# Swap by Swap: A Small Helical Binder on a Bacterial Pyrophosphokinase

The target is the bacterial enzyme 2-amino-4-hydroxy-6-hydroxymethyldihydropteridine pyrophosphokinase, which works in the folate pathway. The binder is a 66-residue helical minibinder.

Target sequence: MRIFIGIGSNLGDRRKNIERVIEEIKHLNIIKVKKVSNLYETEPVGGPPQDKFLNGVIEIETSISPKILLALLKTIEEEMGRKPSDVKWGPRQIDLDILLFGDLVIDDFDLKIPHPLMHKRRFVIEPLSEIAPEVMHPVLNKSISELFSPLKSNEKQ

Starting binder sequence: MKKKASELRRLIKKYYKYLKENGLDKKAESLYREALESKNDKAQLQAVVIIFKRIARRYEKRKAAR

Structure prediction before any mutation:
């Protein structure tokens, strides 16, 4: 089962933050990191003024369920300085999002897979298309490369 | 070292009790219930142990900072 996690940072040493999180995930010994995309710089979407993000995507392999995986990722975010009282869309040392979990479609209050906004976000689709252009979005029934095509045409915005 | 599933379940129960006694059981109860349903999947159990340890550690740090 192919699983993809979005990673972002716009506070502190952004590259080092992302690298540290990937190494932490590896050292848990319950998640195998299969692929790591390049990091892409993007403007923040919504919220207050803040520094640019670095974003990437990793492919992982694990037997951990989606609910437990989400909870584990949230503990990593909290250790990296994300607090419950943080301003929504504000600066973050690390953001971790489950993008795809095989062909699963989950629409629970606190867990949505595929990530509901992934197809609209170039900072997700571009790095994901780098490492997995052939993967199908199970709801939209399009490959990641097909989702990326219209986002590329908006470069002259 | 890898721990046996029974040992991991014992740790989960121990940490869940601590979290519950300190009012930290809202999210933890859902994870605790799913862990009990995981049978012998050691990666699932180990993930829950890690999660519960980290929640407890963060709470202890907040308490010490007051």
């Amino acid at each position: 089962m192919r699983i993809f996690i979005g990673i972002g940072s716009n506070l502190g040493d952004r590259r080092k933050n992302i690298e540290r999180v990937i190494e932490e995930i590896k050292h848990l010994n319950i998640i195998k990191v299969k692929k790591v995309s390049n990091l892409y710089e993007t403007e923040p979407v919504g919220g207050p003024p803040q520094d640019k993000f670095l974003n990437g995507v990793i492919e992982i392999e694990t037997s951990i369920s989606p609910k437990i995986l989400l909870a584990l990722l949230k503990t990593i975010e909290e250790e990296m300085g994300r607090k419950p009282s943080d301003v929504k869309w504000g600066p973050r040392q690390i953001d971790l999002d489950i993008l795809l979990f095989g062909d699963l479609v989950i629409d629970d209050f606190d867990l949505k897979i595929p990530h509901p906004l992934m197809h609209k976000r170039r900072f997700v689709i571009e790095p994901l298309s780098e490492i997995a252009p052939e993967v199908m979005h199970p709801v939209l029934n399009k490959s990641i490369s097909e989702l990326f095509s219209p986002l590329k045409s908006n470069e002259k915005q | 070292m890898k721990k046996k599933a029974s040992e991991l379940r014992r740790l989960i129960k121990k940490y869940y009790k601590y979290l519950k006694e300190n009012g930290l059981d809202k999210k933890a109860e859902s994870l605790y219930r799913e862990a009990l349903e995981s049978k012998n999947d050691k990666a699932q159990l180990q993930a829950v142990v890690i999660i519960f340890k980290r929640i407890a550690r963060r709470y202890e740090k907040r308490k010490a900072a007051r």

The target site centers on a helix that runs from K67 to E79. Its I68, A71 and L72 offer a greasy surface, T75 sits further along, and E78 and E79 bring negative charge near the far end, with E24 on another helix. Loops add L28, N29 and I30, then S63, I64 and S65, and finally R82.

The binder meets this site with its second and third helices. On helix 2, L31 and E34 face K67 and I68. On helix 3, Q44 hydrogen-bonds to S65, I50 and I51 cover the greasy middle, and R54 pairs with E24 and E79.

Structures and binding changes alike are computed predictions; no measurement has confirmed them. Each design below is compared with the reference, meaning the best design so far.

## 1. K to R at position 27, I to V at position 51

This design ranks level with the reference, which stays in place. Binder K27, on helix 2, starts in a salt bridge with target D110; R27 keeps the positive charge but has only slight contact with D110 and K74. On helix 3, V51 still touches A71, L72 and T75, as I51 does. Both swaps preserve the chemical character of the side chain, which may be why little changes.

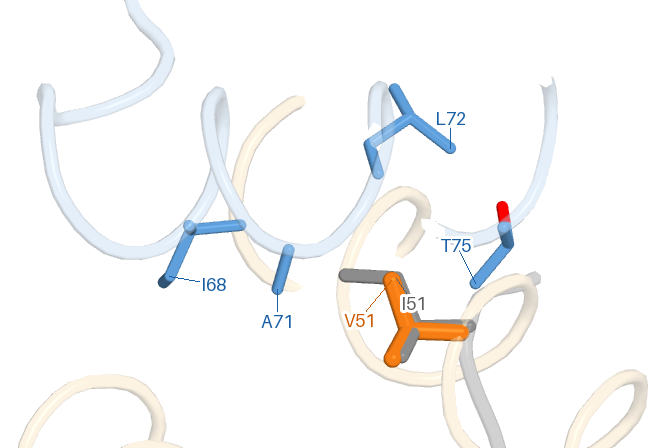
I to V at position 51, near target residues I68, A71, L72 and T75; the old side chain is gray, the new one orange and the target blue. These views use one predicted model apiece and draw its polar contacts as dashes; some don't hold up in repeat predictions, and the text doesn't count them.

## 2. Q to N at position 44, Q to K at position 46

Predicted affinity is about unchanged, so the reference stands. Both positions open helix 3. Q44 hydrogen-bonds to S65 through both its backbone and its side chain; N44 keeps the backbone bond and the contact with I68. K46 still rests on I30, as Q46 does. N is shorter than Q but carries the same amide group, which probably lets it do much the same job.

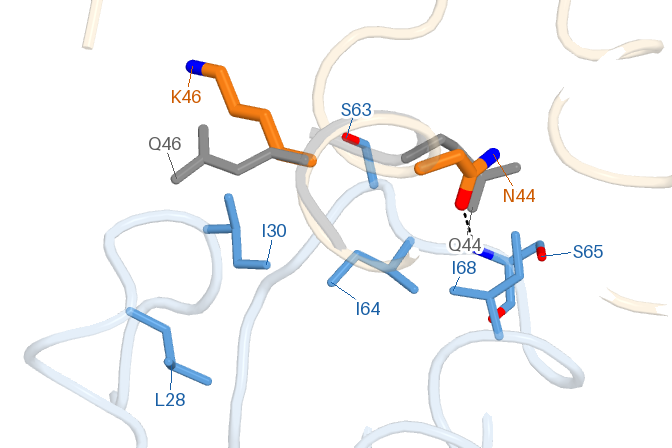
Q to N at position 44 and Q to K at position 46, near target residues I30, S63, S65 and I68.

## 3. A to G at position 47, I to V at position 51, R to L at position 58

This design is a better predicted binder and becomes the new reference. All three swaps are on helix 3. G47 gives up most of A47's contact with I64, and V51 holds A71 and L72 but loses T75. L58 replaces R58, which touches only E78, and reaches T75, E78 and E79. Nearby, Q44 gains a bond to the backbone of S63, and R62 forms a salt bridge with E78. The smaller G47 may let the helix settle closer, but the three swaps arrive together and none can claim the gain.

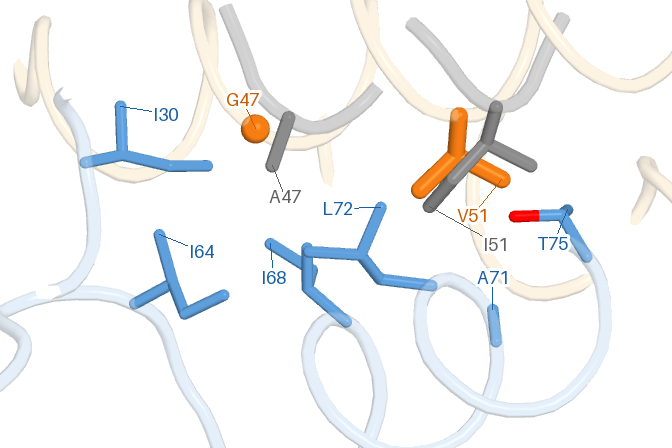
I to V at position 51 and A to G at position 47, near target residues I30, I64, I68, A71 and L72.

## 4. K to R at position 27, Q to S at position 46

The two designs are predicted to bind about equally well, and the reference is kept. K27 now pairs with E78, and R27 makes the same salt bridge. S46 has only a faint touch on I30, where Q46 rests more fully. The preserved charge pair at 27 fits the flat result, and the contact at 46 seems to matter little.

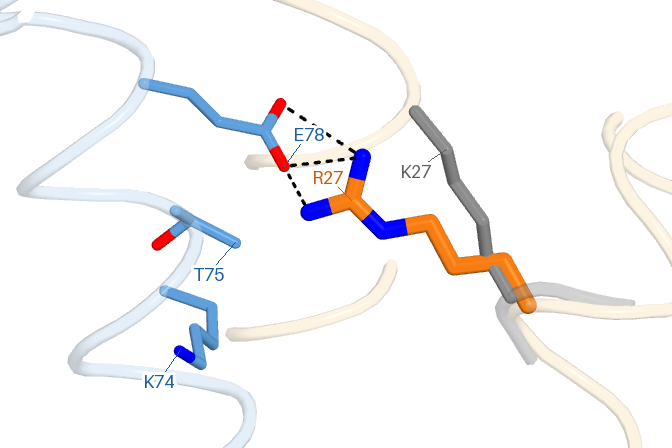
K to R at position 27, near target residues K74, T75 and E78.

## 5. Q to M at position 44, R to Y at position 54

This design is a far poorer predicted binder, and the reference remains. In the reference, Q44 hydrogen-bonds to the backbone of S63 and S65, while R54 forms salt bridges with E24 and E79 and a hydrogen bond with T75. The model of the new design gives no trustworthy placement at the site, so its contacts cannot be read. M cannot replace Q's hydrogen bonds, nor Y the charge of R, and either loss could contribute; the pair does not say which weighs more.

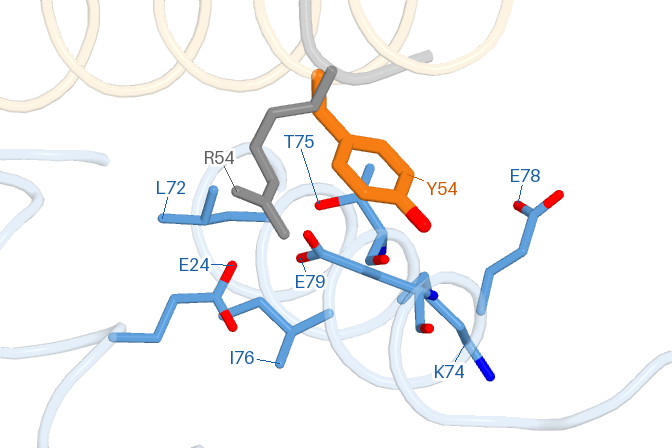
R to Y at position 54, with the variant laid onto the earlier design's pose, near target residues E24, L72, T75, E78 and E79.

## 6. L to M at position 31, R to N at position 62

Predicted binding holds steady, with no change of reference. On helix 2, M31 keeps L31's contacts with I68 and A71 but drops K67, which E34 picks up. Near the end of helix 3, R62 leaves its salt bridge with E78, and N62 hydrogen-bonds to R82 instead. M and L are both greasy and similar in size, a likely reason that position 31 takes the change quietly.

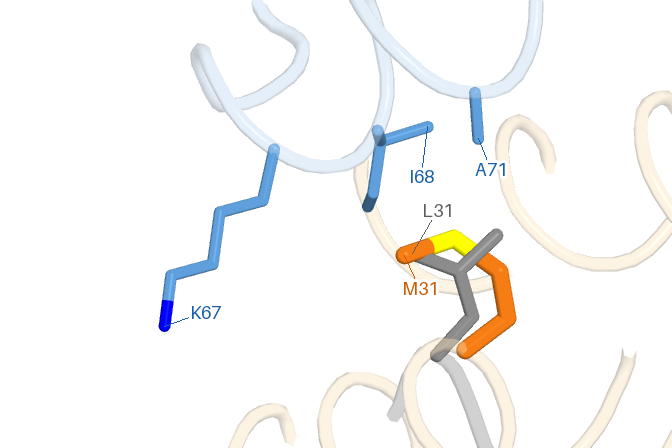
L to M at position 31, near target residues K67, I68 and A71.

## 7. I to T at position 50, L to F at position 58, R to A at position 62

The outcome is a near tie, and the reference carries on. T50 still meets I30, as I50 does. F58 keeps E78 and E79 but leaves T75, and A62 gives up the salt bridge with E78 for a slight touch on P84. R54 also loses its contacts with T75. That so much can shift without a predicted cost suggests that none of these contacts is decisive alone, though offsetting effects remain possible.

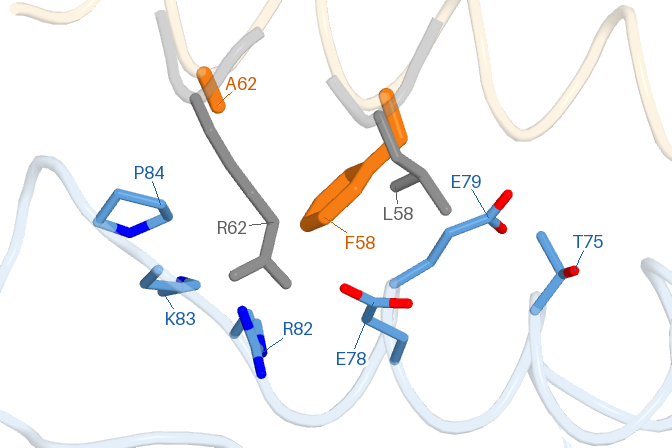
L to F at position 58 and R to A at position 62, near target residues T75, E78, E79, R82 and P84.

## 8. K to Y at position 14, V to I at position 51, R to A at position 57

Predicted affinity barely moves, so the reference is retained. Position 14, on helix 1, has no steady contact with the target before or after. I51 keeps A71 and L72 and adds I68. A57 loses the salt bridge that R57 makes with E79. R54 also pairs with E79, which may cushion that loss.

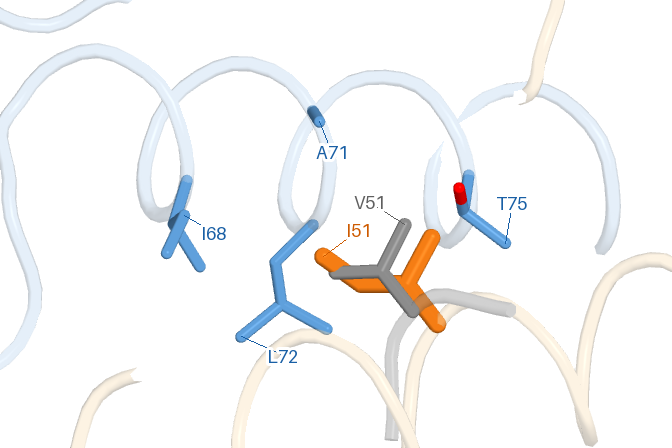
V to I at position 51, near target residues I68, A71, L72 and T75.

## 9. K to T at position 4, R to E at position 62

This design is expected to bind about as strongly as the reference, which is unchanged. Position 4 lies in a loop with no steady target contact either way. At 62 the charge flips: R62 pairs with E78, while E62 finds no steady partner. Two negative charges do not attract, so the lost pair is no surprise; the flat result implies that it contributes little.

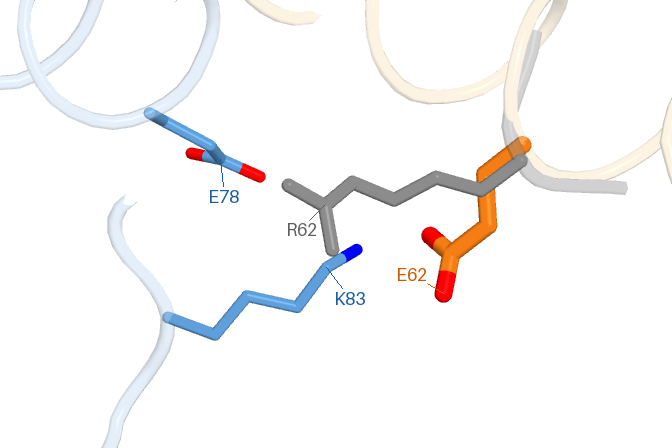
R to E at position 62, near target residues E78 and K83.

## 10. Q to F at position 44, I to V at position 50, R to N at position 54

This design ranks far lower, and the reference stays. F44 keeps only I68, losing the bonds to the backbone of S63 and S65. N54 trades the salt bridges with E24 and E79 for contact with L28. V50 still meets I30 and adds L72. The whole binder also shifts on the target, and E34 drops S65 to pair with K67. Losing polar and charged partners at 44 and 54 is a plausible cause, but the swaps are not separated.

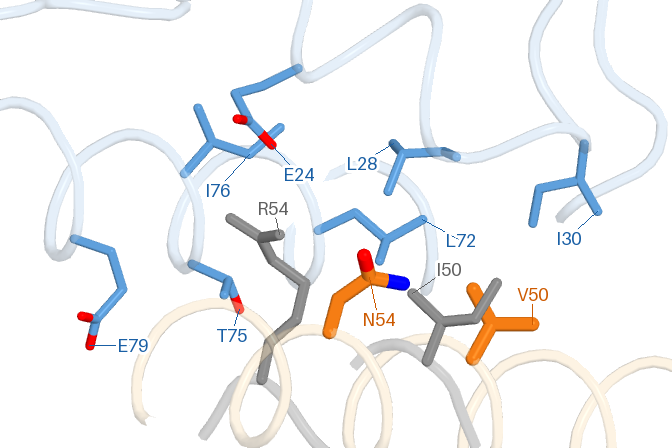
R to N at position 54 and I to V at position 50, near target residues E24, L28, I30, L72 and E79.

## 11. L to F at position 31, V to L at position 51, I to N at position 55

Predicted binding is essentially the same, and the reference holds. F31 covers K67, I68 and A71 just as L31 does, and L51 keeps A71 and L72. N55 forms a hydrogen bond with T75, where I55 makes only slight contact. E34, however, lets go of S65 and I68. The greasy swaps at 31 and 51 keep the character this surface seems to accept.

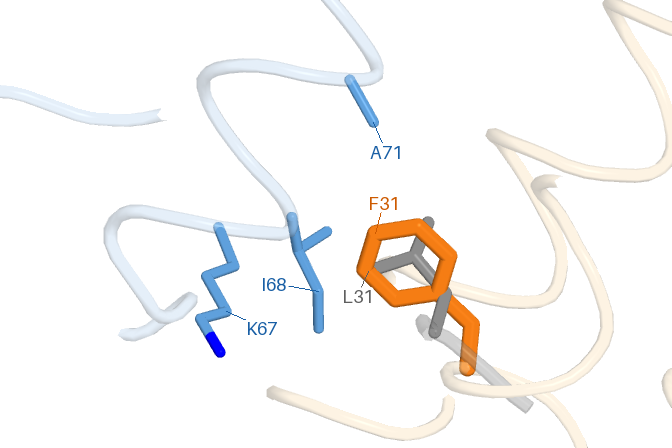
L to F at position 31, near target residues K67, I68 and A71.

## 12. Q to N at position 46, R to Y at position 62

Neither design pulls ahead in predicted binding, so the reference is not replaced. N46 grazes I30, where Q46 rests more firmly. Y62 has no steady contact, so the salt bridge between R62 and E78 is gone. Both positions appear to sit at the margin of the interface, where a lost contact is cheap.

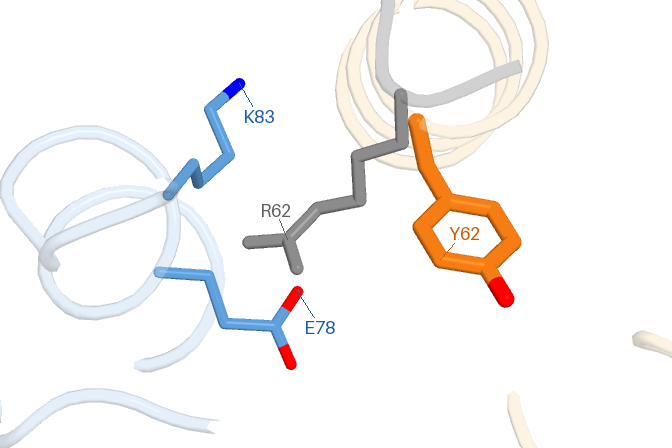
R to Y at position 62, near target residues E78 and K83.

## 13. E to L at position 34, S to A at position 38

This design ranks higher and takes over as the reference. E34, on helix 2, hydrogen-bonds to S65 and touches I68. L34 gives up that bond and lies against K67 and I68, while its neighbor L31 recedes to a slight touch on A71. Position 38 has no steady target contact before or after. Greasy L probably suits I68 better than charged E does, but the swap at 38 could also contribute.

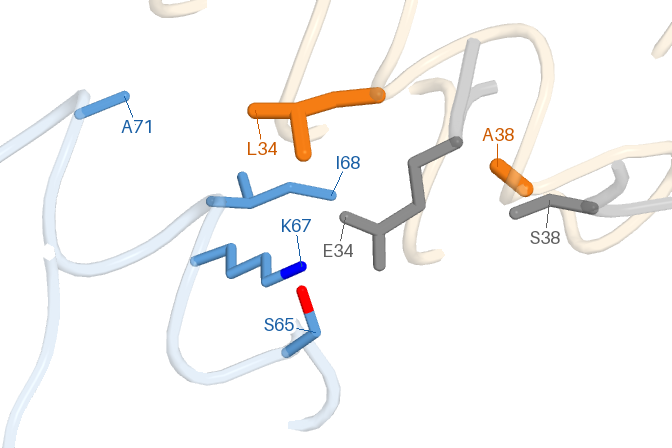
E to L at position 34 and S to A at position 38, near target residues S65, K67, I68 and A71.

## 14. L to R at position 31, G to M at position 47, I to V at position 55

This design is a poorer predicted binder, and the reference is kept. R31 hydrogen-bonds to T75. M47 reaches I30, I31, I64, I68 and L72, far more than G47 touches. V55 only grazes T75, and I50 loses I30. The added contacts do not explain the drop; a bulky M where G sits may crowd the helix, but the three swaps cannot be told apart.

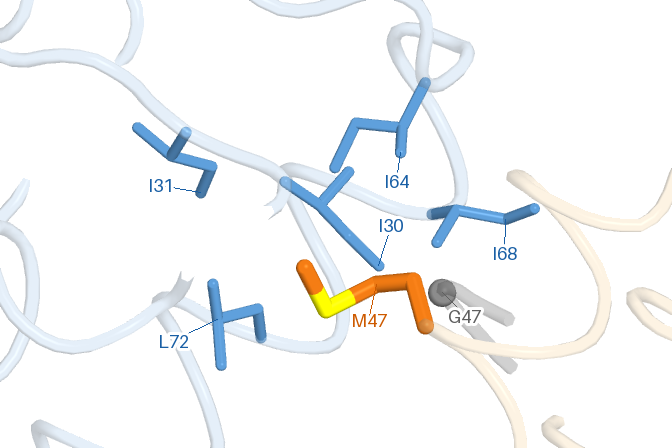
G to M at position 47, near target residues I30, I31, I64, I68 and L72.

## 15. K to F at position 27, L to T at position 31, Q to I at position 44

Predicted binding is far weaker, and the reference stands. F27 has no steady contact, so the salt bridge between K27 and E78 disappears. T31 touches A71 as lightly as L31 does. I44 sits against I64, S65 and I68 but loses the bonds to the backbone of S63 and S65. I has no polar group to satisfy that backbone, a likely part of the problem, though the lost charge at 27 may share the blame.

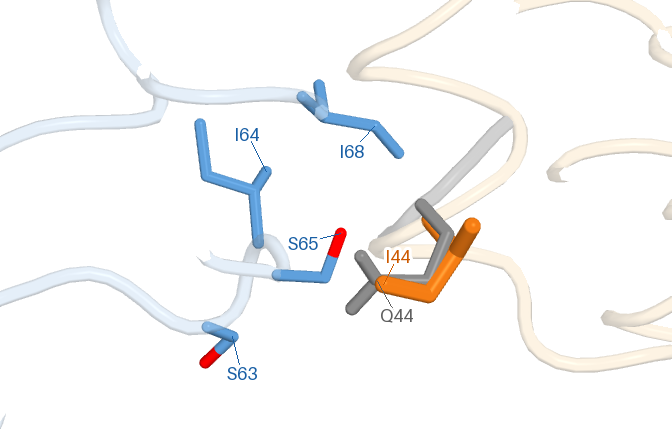
Q to I at position 44, near target residues S63, I64, S65 and I68.

## 16. Q to N at position 44, V to I at position 51

The prediction shows no real difference, and the reference continues. N44 keeps a bond to the backbone of S65 and contact with I68, but loses S63 and I64. I51 holds A71 and L72 and adds I68. N's amide still serves the loop, which may be enough to hold the predicted affinity.

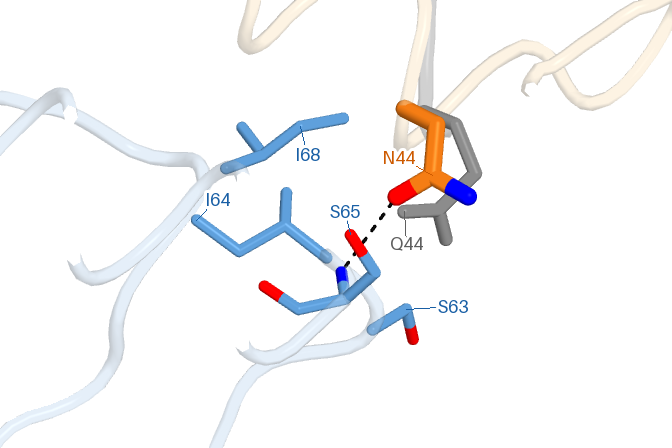
Q to N at position 44, near target residues S63, I64, S65 and I68.

## 17. Q to N at position 44, R to K at position 54

Predicted affinity stays level, and so does the reference. N44 again bonds to the backbone of S65. K54 keeps both of R54's salt bridges, with E24 and E79, and also touches L72 and T75. R57 loses its pairing with E79. The retained positive charge at 54 likely accounts for the steady result.

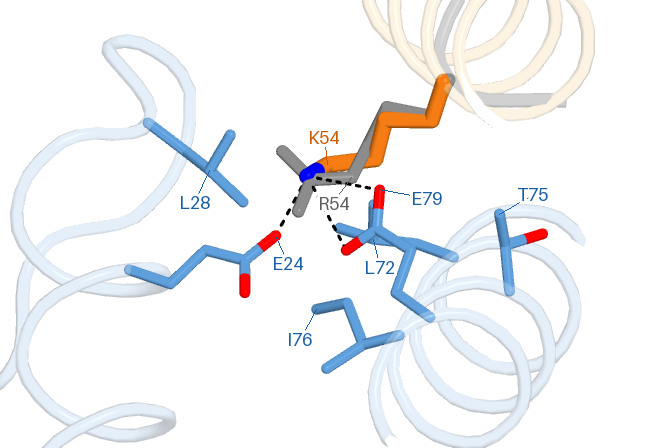
R to K at position 54, near target residues E24, L72, T75 and E79.

## 18. E to A at position 37, Q to K at position 46, R to A at position 57

This design is predicted to bind about as well as the reference, which remains the best. Position 37 has no steady target contact. K46 leaves I30, and A57 gives up the salt bridge with E79. With R54 still available to E79, the loss at 57 may be covered.

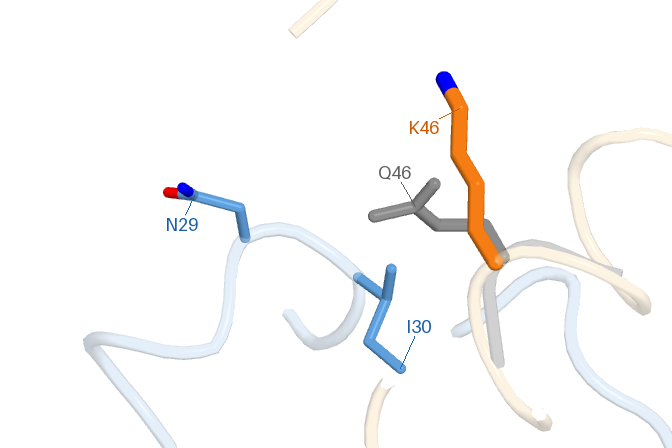
Q to K at position 46, near target residues N29 and I30.

## The final design

The best design overall is the one from design 13, which also carries the three swaps from design 3. It differs from the start by L34, A38, G47, V51 and L58, and is a better predicted binder than the start.

Final binder sequence: MKKKASELRRLIKKYYKYLKENGLDKKAESLYRLALEAKNDKAQLQGVVIVFKRIARLYEKRKAAR

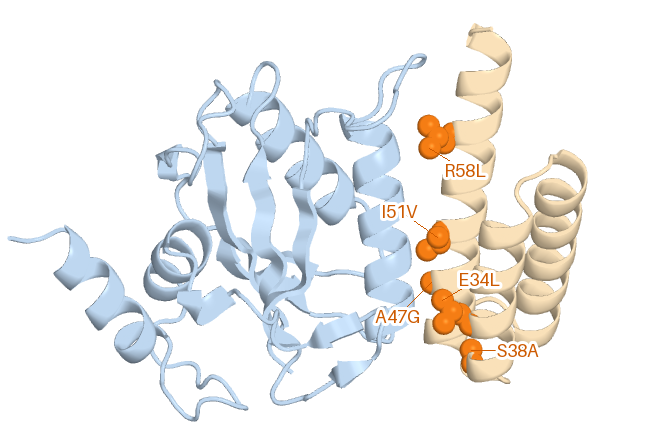
The whole final complex, with the target pale blue, the binder pale orange, and the side chains that differ from the start shown as orange spheres.

## What this target wants from a binder

The predictions favor a polar amide at position 44, facing the loop from S63 to S65. Q and N both hold up there, while M, F and I appear only in designs that fall far behind, always with other swaps. At position 54, a positive charge suits E24 and E79: R and K both work, while Y and N appear only in designs that also lose Q44. Position 27 follows a similar pattern, with K and R level and F in one much weaker design.

Along the greasy stretch of I68, A71 and L72, position 51 accepts V, I or L. Position 31 takes L, M or F, while R and T occur only in weaker designs with other changes. L at 34 is favored over E, with some doubt because S38 changes too. G at 47 and L at 58 belong to a favorable set, but their separate shares are unknown; F at 58 also holds up, and M at 47 appears in a weaker design.

Positions 46, 57 and 62 tolerate every swap tried, even when a visible contact disappears, so they are better places to adjust other properties than to seek affinity. The main thing to avoid is giving up the amide at 44 or the positive charge at 54 in exchange for greasy or aromatic bulk. More contacts alone do not promise stronger predicted binding.